Side-chain substitutions in a nanobody against an Rrf2 family protein

A glutamine in a short loop between helices was the landmark of this site on an Rrf2 family protein from the Terrabacteria group. Nearby lay a methionine and a phenylalanine, and a helix near the C-terminus added a leucine and acidic side chains. All structures and binding outcomes here were computed, with nothing measured.

Target sequence: MKYSTKLSDALHILAFLSMGAGQRITSAKIAESVKTNPAYIRQLMAALKSAGIITSSQGQANAELTRQPGEITVLDVYRAIEGNKPLLHWDIDTNPECGVGIYVQLSIADFYQEIQRAAEQKMQTITLQDIIDRYGKKLDELEQKSK

Starting nanobody: EVQLVESGGGLVQAGGSLRLFCAASGFDFNLYIFAWLRQAPGKRREWVADIGWFGYANYADSVKDRFTISRDNAKNTVSLQMNSLKPEDTAIYFCARARKLPPPREALVNDPDTYWGQGTQVTVSS

This is the structural model for those sequences.
């Protein structure tokens, strides 16, 4: 199984919208940056709009954040695009007539839920502004090396 | 080192045209937004136009439909085509490299991440 890249892609969209205030940024141009198709980007933007993170007119390249980047957490974005879907999945297709296998999977699920809770707690502490600030620090490092 | 070198300025009669160029070097051109601002004698720098990473342009109302900003990522240049020039367009024109566009755009002058060229004089005679 592959892990979803929807969270990374959604954060990518939001960083562009934040840093390019007043720029018209189309789903096609964002799709080029992410190396994906525009329909997928439109689906992510629709999810972000439905969650109240961005506003836009249908078919217009005028999306804007609804609040400051420091008021948008990674958890907000995760919930917008994945809903209640966990990061990790356990195997629910084990033999139901094997009692040991059932209780092993239940035990694994308990620890997966602990991991999920810890991840969500961390996501709550990281904002879009933190990501943009780190991007700026990486540009500083690149410019210092060019000297 | 980061360098922005403007050229193409000069003296032109009202109604004429000029094309300004900004040659960029010392950094990854594709990572940045660019703007033209201008400064008339005794006035603050005024935003003229900007162009984003993907080539979308914005213009001040005073120059809209007369000026066209463009960027050439292959040549690392930004240009400003200025048509139907007016005496009010007389100013030193500065190319700016920015990481983001503030509201108002003139706030770029106070942003420590903004780099500026030395400017090129445009003079429009009546």
């Amino acid at each position: 199984m592959k892990y979803s890249t929807k969270l990374s892609d959604a954060l990518h969209i939001l960083a562009f919208l934040s840093m390019g205030a007043g720029q018209r940024i189309t789903s096609a141009k964002i799709a080029e940056s992410v190396k994906t198709n525009p329909a997928y980007i439109r689906q992510l933007m629709a999810a972000l709009k439905s969650a109240g993170i961005i506003t836009s007119s249908q078919g217009q390249a005028n999306a804007e954040l609804t609040r400051q980047p420091g008021e948008i957490t990674v958890l907000d974005v995760y919930r917008a695009i994945e809903g209640n879907k966990p990061l990790l999945h356990w195997d629910i297709d084990t033999n139901p007539e094997c009692g040991v296998g059932i209780y092993v999977q239940l035990s694994i699920a308990d620890f997966y839920q602990e991991i999920q809770r810890a991840a969500e707690q961390k996501m709550q502490t990281i904002t879009l502004q933190d990501i943009i600030d780190r991007y700026g620090k990486k540009l500083d490092e690149l410019e210092q090396k060019s000297k | 080192e980061v360098q922005l070198v403007e050229s193409g300025g000069g003296l032109v009669q009202a109604g004429g045209s000029l094309r300004l160029f900004c040659a960029a070097s010392g950094f990854d051109f594709n990572l940045y937004i660019f703007a033209w601002l201008r400064q008339a004698p005794g006035k603050r720098r005024e935003w003229v136009a900007d162009i984003g990473w993907f080539g979308y342009a914005n213009y001040a109302d005073s120059v809209k439909d007369r000026f066209t900003i463009s960027r050439d990522n292959a040549k690392n240049t930004v240009s400003l085509q200025m048509n139907s020039l007016k005496p009010e367009d007389t100013a030193i024109y500065f190319c700016a490299r920015a990481r983001k566009l503030p509201p108002p755009r003139e706030a770029l002058v106070n942003d420590p991440d903004t780099y500026w060229g030395q400017g090129t004089q445009v003079t429009v005679s009546s």

Numbering runs sequentially along each chain, without an antibody scheme. At the start, CDR2 gathered around that glutamine, target Gln23, and covered target Phe16 and Met19, while CDR1 and CDR3 reached target Leu139, Asp140 and Glu143. Each candidate was made from, and compared with, the best design so far, called the reference.

Lys100Val in CDR3 strengthened predicted binding and was kept. Both side chains rested against target Met19, and binder Tyr56 gained a backbone hydrogen bond to target Gln23. A compact hydrocarbon plausibly suited the nonpolar methionine better than a long, charged side chain did.

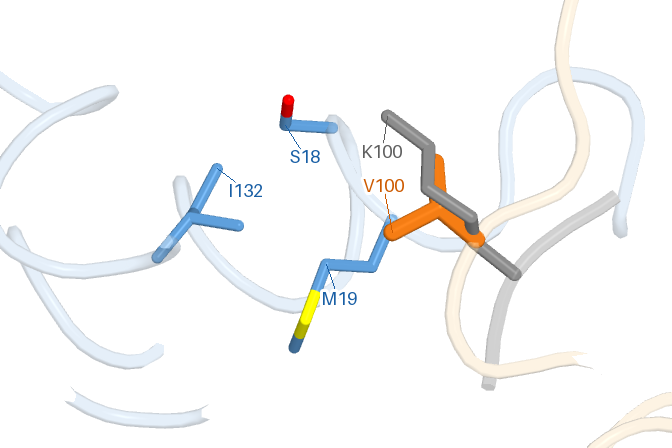
Lys100Val beside target Ser18, Met19 and Ile132, with the old side chain gray, the new one orange and target residues blue. These views use one predicted model apiece and draw its polar contacts as dashes; the discussion ignores those that don't recur across predictions.

With Pro104Asn, also in CDR3, predicted binding was stronger, and this became the reference. Neither residue had a lasting contact with the target. However, binder Leu101 gained a backbone-to-backbone hydrogen bond with target Ala21, and binder Tyr56 recovered a hydrogen bond to target Arg24 seen at the start. Removing the proline ring may have let the loop settle differently.

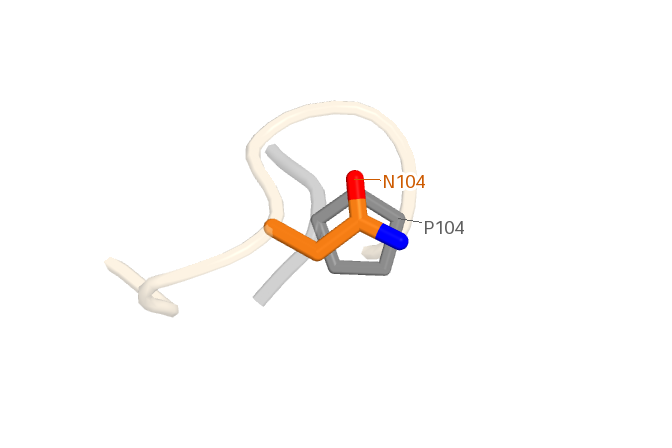
Pro104Asn, with no target residue near enough to draw.

Asn30Ser/Ile33His in CDR1 gave stronger predicted binding, and both substitutions were carried forward. Position 30 made no consistent contact in either form. Ile33 had only grazed target Met19, whereas histidine hydrogen-bonded to its backbone; binder Trp53 meanwhile lost its packing against target Gly20. Because the substitutions came together, neither could be credited alone.

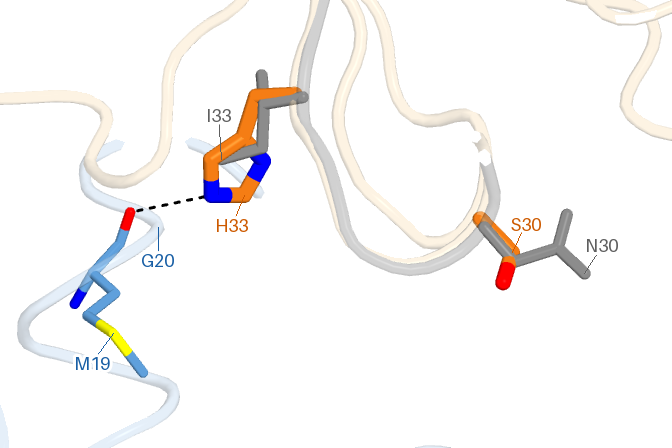
Ile33His and Asn30Ser, with target Met19 and Gly20.

Arg99Tyr in CDR3 made predicted binding far weaker. Arginine had lain along target Tyr135, Gly136 and Leu139 and formed a salt bridge with Asp140. The candidate could not be placed reliably on the target, so its contacts were unknown. A rigid, neutral ring was probably a poor substitute for a flexible cation beside that aspartate.

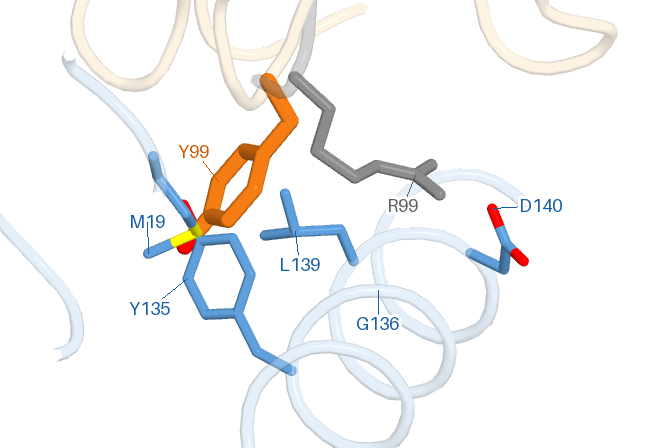
Arg99Tyr laid onto the reference pose, with target Met19, Tyr135, Gly136, Leu139 and Asp140.

Predicted binding was also much weaker with Asn58Asp in CDR2. Asparagine had hydrogen-bonded to the backbone of target Gly22, which aspartate hardly reached. Binder Gly52 lost its hydrogen bond to target Gln23, and binder Tyr56 lost both its packing there and its hydrogen bond to target Arg24. Aspartate lacks the amide's hydrogen-bond donor, and that change may have unsettled CDR2 along the target loop.

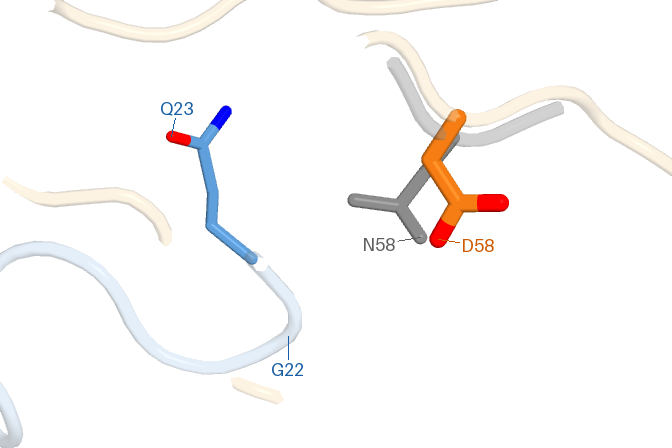
Asn58Asp next to target Gly22 and Gln23.

Leu31Val/Tyr56Gln, spanning CDR1 and CDR2, weakened predicted binding. Valine packed against target Leu139, which leucine had only brushed. Glutamine, though, kept just glancing contacts where tyrosine had packed against and hydrogen-bonded to target Gln23 and Arg24. Losing the broad ring seemed the likelier cause, although it was not tested separately.

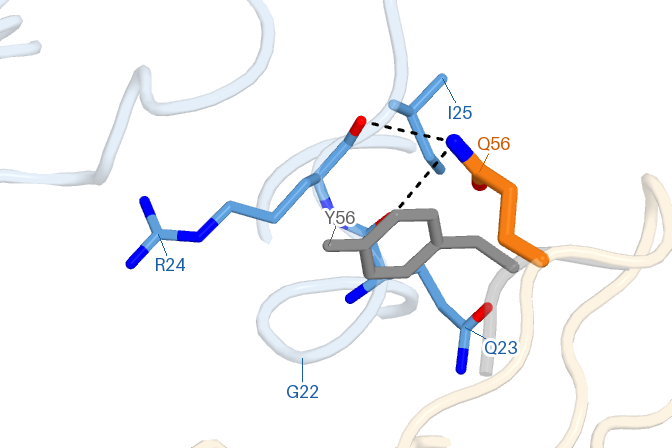
Tyr56Gln with target Gly22, Gln23, Arg24 and Ile25.

The CDR3 pair Arg97Gln/Val100Ala was predicted to bind more weakly. Arginine's salt bridge with target Glu143 disappeared, and glutamine found no stable partner, while alanine still touched target Met19. Binder Arg99 traded packing on target Tyr135 for a hydrogen bond to the Gly136 backbone. The lost charge pair, the smaller side chain at 100, or both could have been responsible.

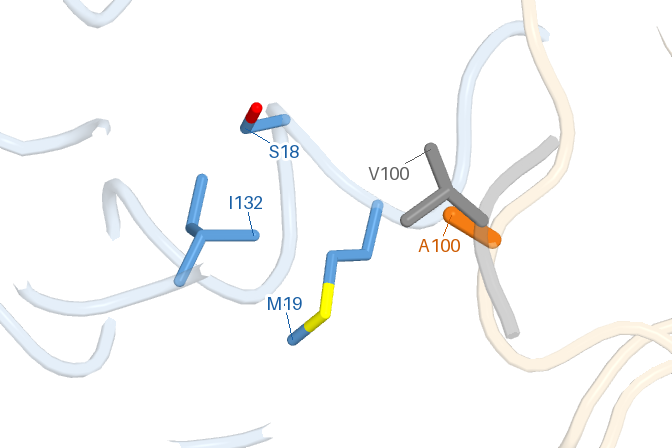
Val100Ala near target Ser18, Met19 and Ile132.

Arg99Lys produced stronger predicted binding and became the reference. Lysine preserved the salt bridge with target Asp140 and the packing on Gly136 and Leu139, gave up Tyr135, and hydrogen-bonded to the Gly136 backbone. Binder Leu31 also settled onto target Leu139. Set beside the tyrosine result, this suggested that the position favored a flexible positive side chain, with the slimmer one fitting better.

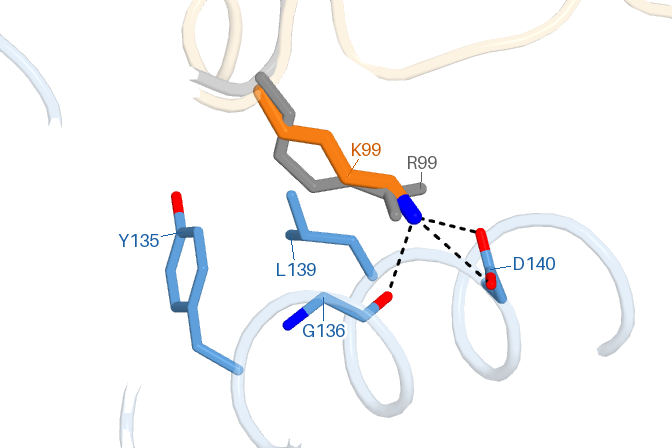
Arg99Lys alongside target Tyr135, Gly136, Leu139 and Asp140.

Trp53Phe in CDR2 left predicted binding weaker. Tryptophan had spanned target Phe16, Met19 and Ile25, but phenylalanine held only Met19. A single ring was apparently too small to cover this hydrophobic patch.

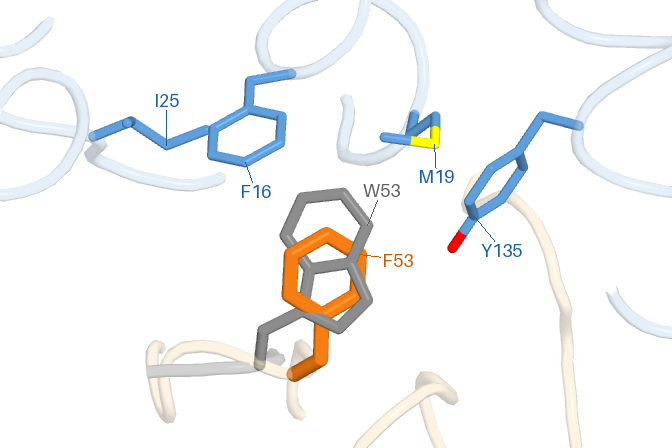
Trp53Phe among target Phe16, Met19, Ile25 and Tyr135.

For Arg105Ile in CDR3, predicted binding was far weaker. Arginine had hydrogen-bonded to the backbone of target Ala21, something an isoleucine side chain cannot do. No trustworthy pose emerged for the candidate, and that bond alone may not explain so large a loss.

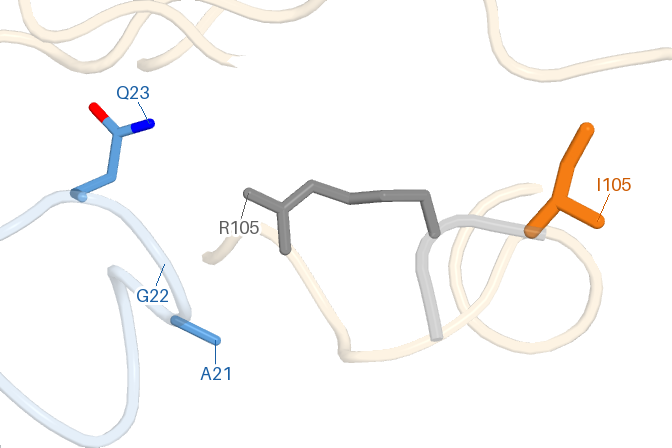
Arg105Ile overlaid on the reference pose, with target Ala21, Gly22 and Gln23.

Trp53Ile weakened predicted binding sharply. Isoleucine surrendered the packing on target Phe16, Met19 and Ile25 and merely skimmed Tyr135. A new contact between binder Leu101 and target Gly20 did not compensate. The order of tryptophan, then phenylalanine, then isoleucine pointed to a need for a large, flat surface here.

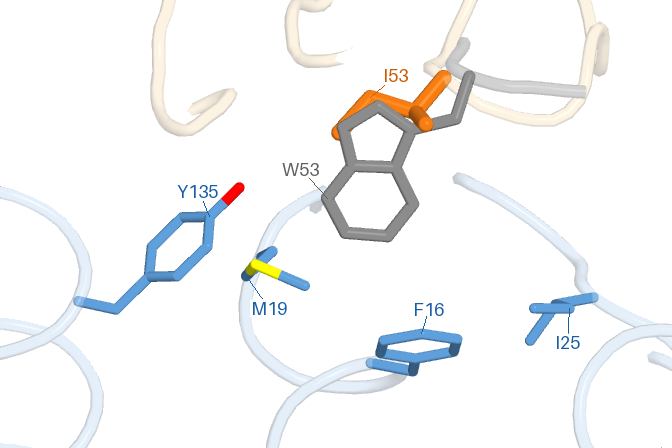
Trp53Ile with target Phe16, Met19, Ile25 and Tyr135.

His33Phe in CDR1 left predicted binding about the same, so histidine stayed. The hydrogen bond to the backbone of target Met19 gave way to packing against Met19, Gly20 and Gln23. The added packing may have offset the lost polar contact.

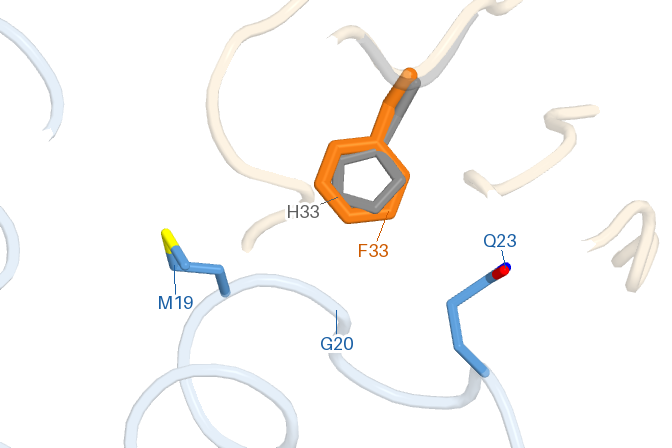
His33Phe beside target Met19, Gly20 and Gln23.

His33Met likewise made little difference to predicted binding and was not adopted. Methionine leaned on target Gly20 instead of bonding to the Met19 backbone. With three quite different side chains performing alike, histidine's hydrogen bond appeared replaceable.

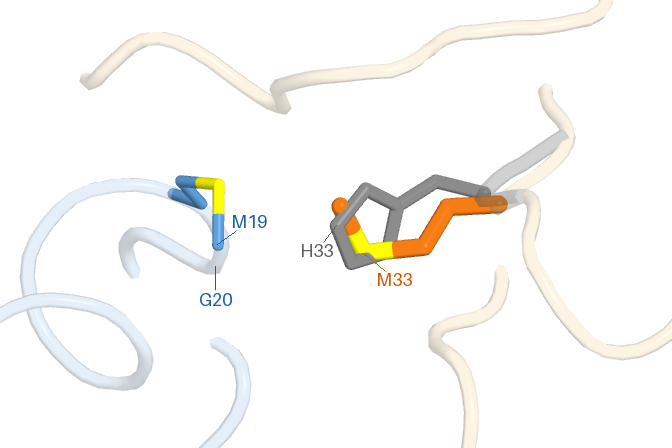
His33Met next to target Met19 and Gly20.

Phe27Ile/Lys99Thr, in CDR1 and CDR3, led to weaker predicted binding. Phenylalanine had rested on target Glu143, which isoleucine scarcely met. Threonine packed against target Tyr135 but lost lysine's salt bridge to Asp140 and its contacts with Gly136 and Leu139, and binder Leu31 came off target Leu139 too. This fitted a preference for a long cation at 99, though position 27 may have shared the blame.

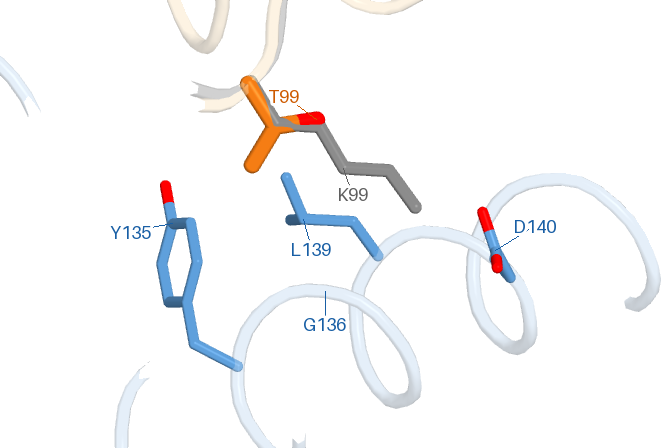
Lys99Thr with target Tyr135, Gly136, Leu139 and Asp140.

The candidate carrying Tyr32Arg/Phe54Ile, in CDR1 and CDR2, had much weaker predicted binding. Tyrosine had packed on target Leu139 and hydrogen-bonded to Glu143, while phenylalanine had lain against target Phe16 and Lys29. Aromatic contacts were thus removed from both parts of the site at once. The resulting pose was too uncertain to interpret, and the two effects could not be separated.

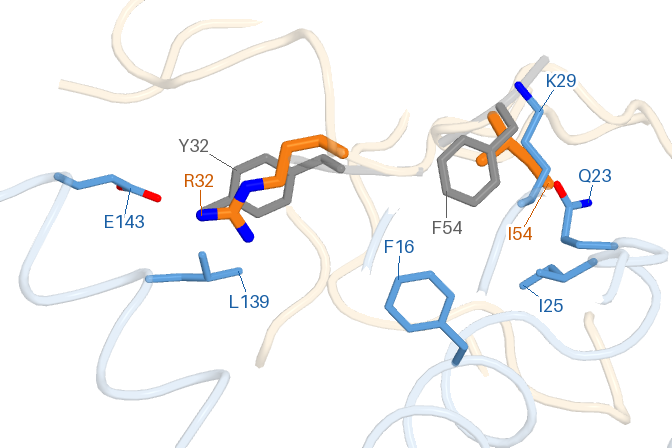
Phe54Ile and Tyr32Arg laid onto the reference pose, with target Phe16, Gln23, Ile25, Lys29, Leu139 and Glu143.

Phe54Asp on its own greatly weakened predicted binding. In place of the ring's packing on target Phe16 and Lys29, aspartate made only faint contact with Gln23, Ile25 and Lys29, forming no salt bridge with the lysine. Binder Gly52 lost its hydrogen bond to target Gln23, and binder Trp53 slipped off target Met19 and Ile25. A small, strongly hydrated carboxylate probably disrupted the shared hydrophobic contact.

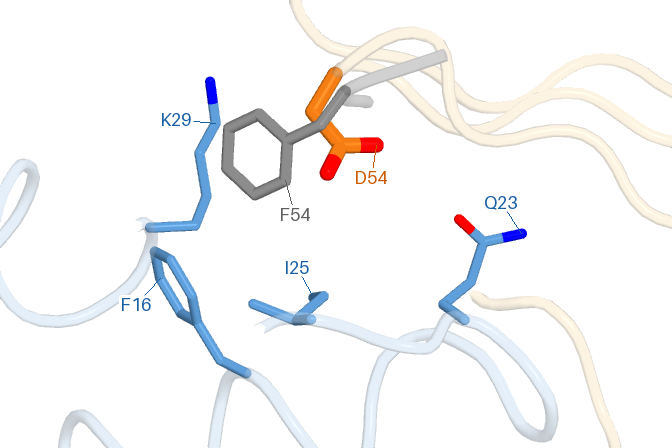
Phe54Asp near target Phe16, Gln23, Ile25 and Lys29.

With Leu101Arg in CDR3, predicted binding was far weaker. Arginine retained the packing on target Gln23 and the backbone-to-backbone hydrogen bond with Met19, but lost the one with Ala21. Binder Pro103 and Arg105 also let go of target Ala21, and binder Tyr56 lost its backbone bond to target Gln23. The longer, charged side chain seemed to displace its neighbors.

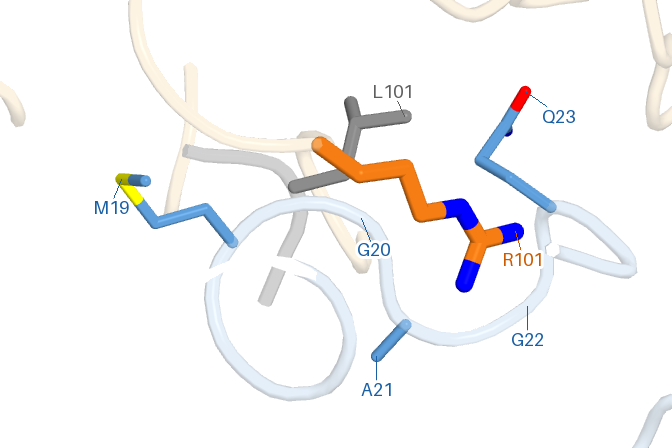
Leu101Arg along target Met19, Gly20, Ala21, Gly22 and Gln23.

The best design overall combined Asn30Ser/Ile33His/Arg99Lys/Lys100Val/Pro104Asn. Its predicted binding was far stronger than that of the start, and its interface was modelled with confidence.

Final nanobody: EVQLVESGGGLVQAGGSLRLFCAASGFDFSLYHFAWLRQAPGKRREWVADIGWFGYANYADSVKDRFTISRDNAKNTVSLQMNSLKPEDTAIYFCARAKVLPPNREALVNDPDTYWGQGTQVTVSS

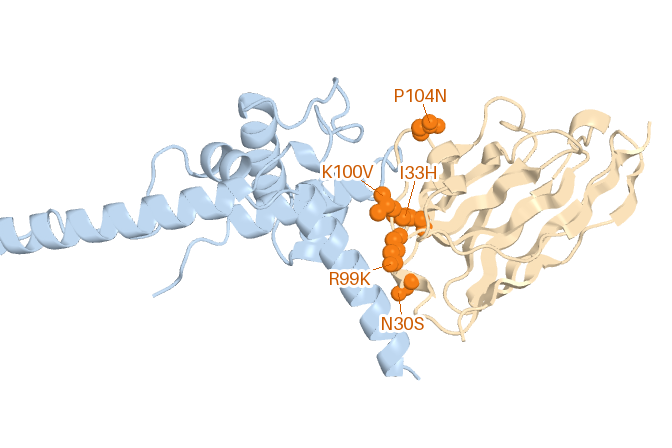
The whole final complex, with the target pale blue, the binder pale orange and side chains that differ from the start as orange spheres.

Taken together, the predictions favored large aromatics over the hydrophobic patch around target Phe16, Met19 and Ile25, supplied by binder Trp53 and Phe54, with a compact nonpolar Val100 against the methionine. Along the target loop from Gly20 to Arg24, they favored a neutral amide at binder position 58, leucine at 101, arginine at 105 and probably tyrosine at 56, while binder Asp50 and Gly52 hydrogen-bonded to target Gln23. At the acidic helix, they preferred binder Lys99 opposite target Asp140. Binder Arg97, Tyr32 and Phe27 near target Glu143 also looked worth keeping, though they were changed only in pairs.

Binder position 33 accepted histidine, phenylalanine or methionine, and position 104 did better with asparagine than proline. The changes to avoid, by these predictions, were shrinking the CDR2 aromatics, placing a carboxylate at 54 or 58, putting arginine at 101, and replacing the positive side chains at 99 or 105 with neutral ones.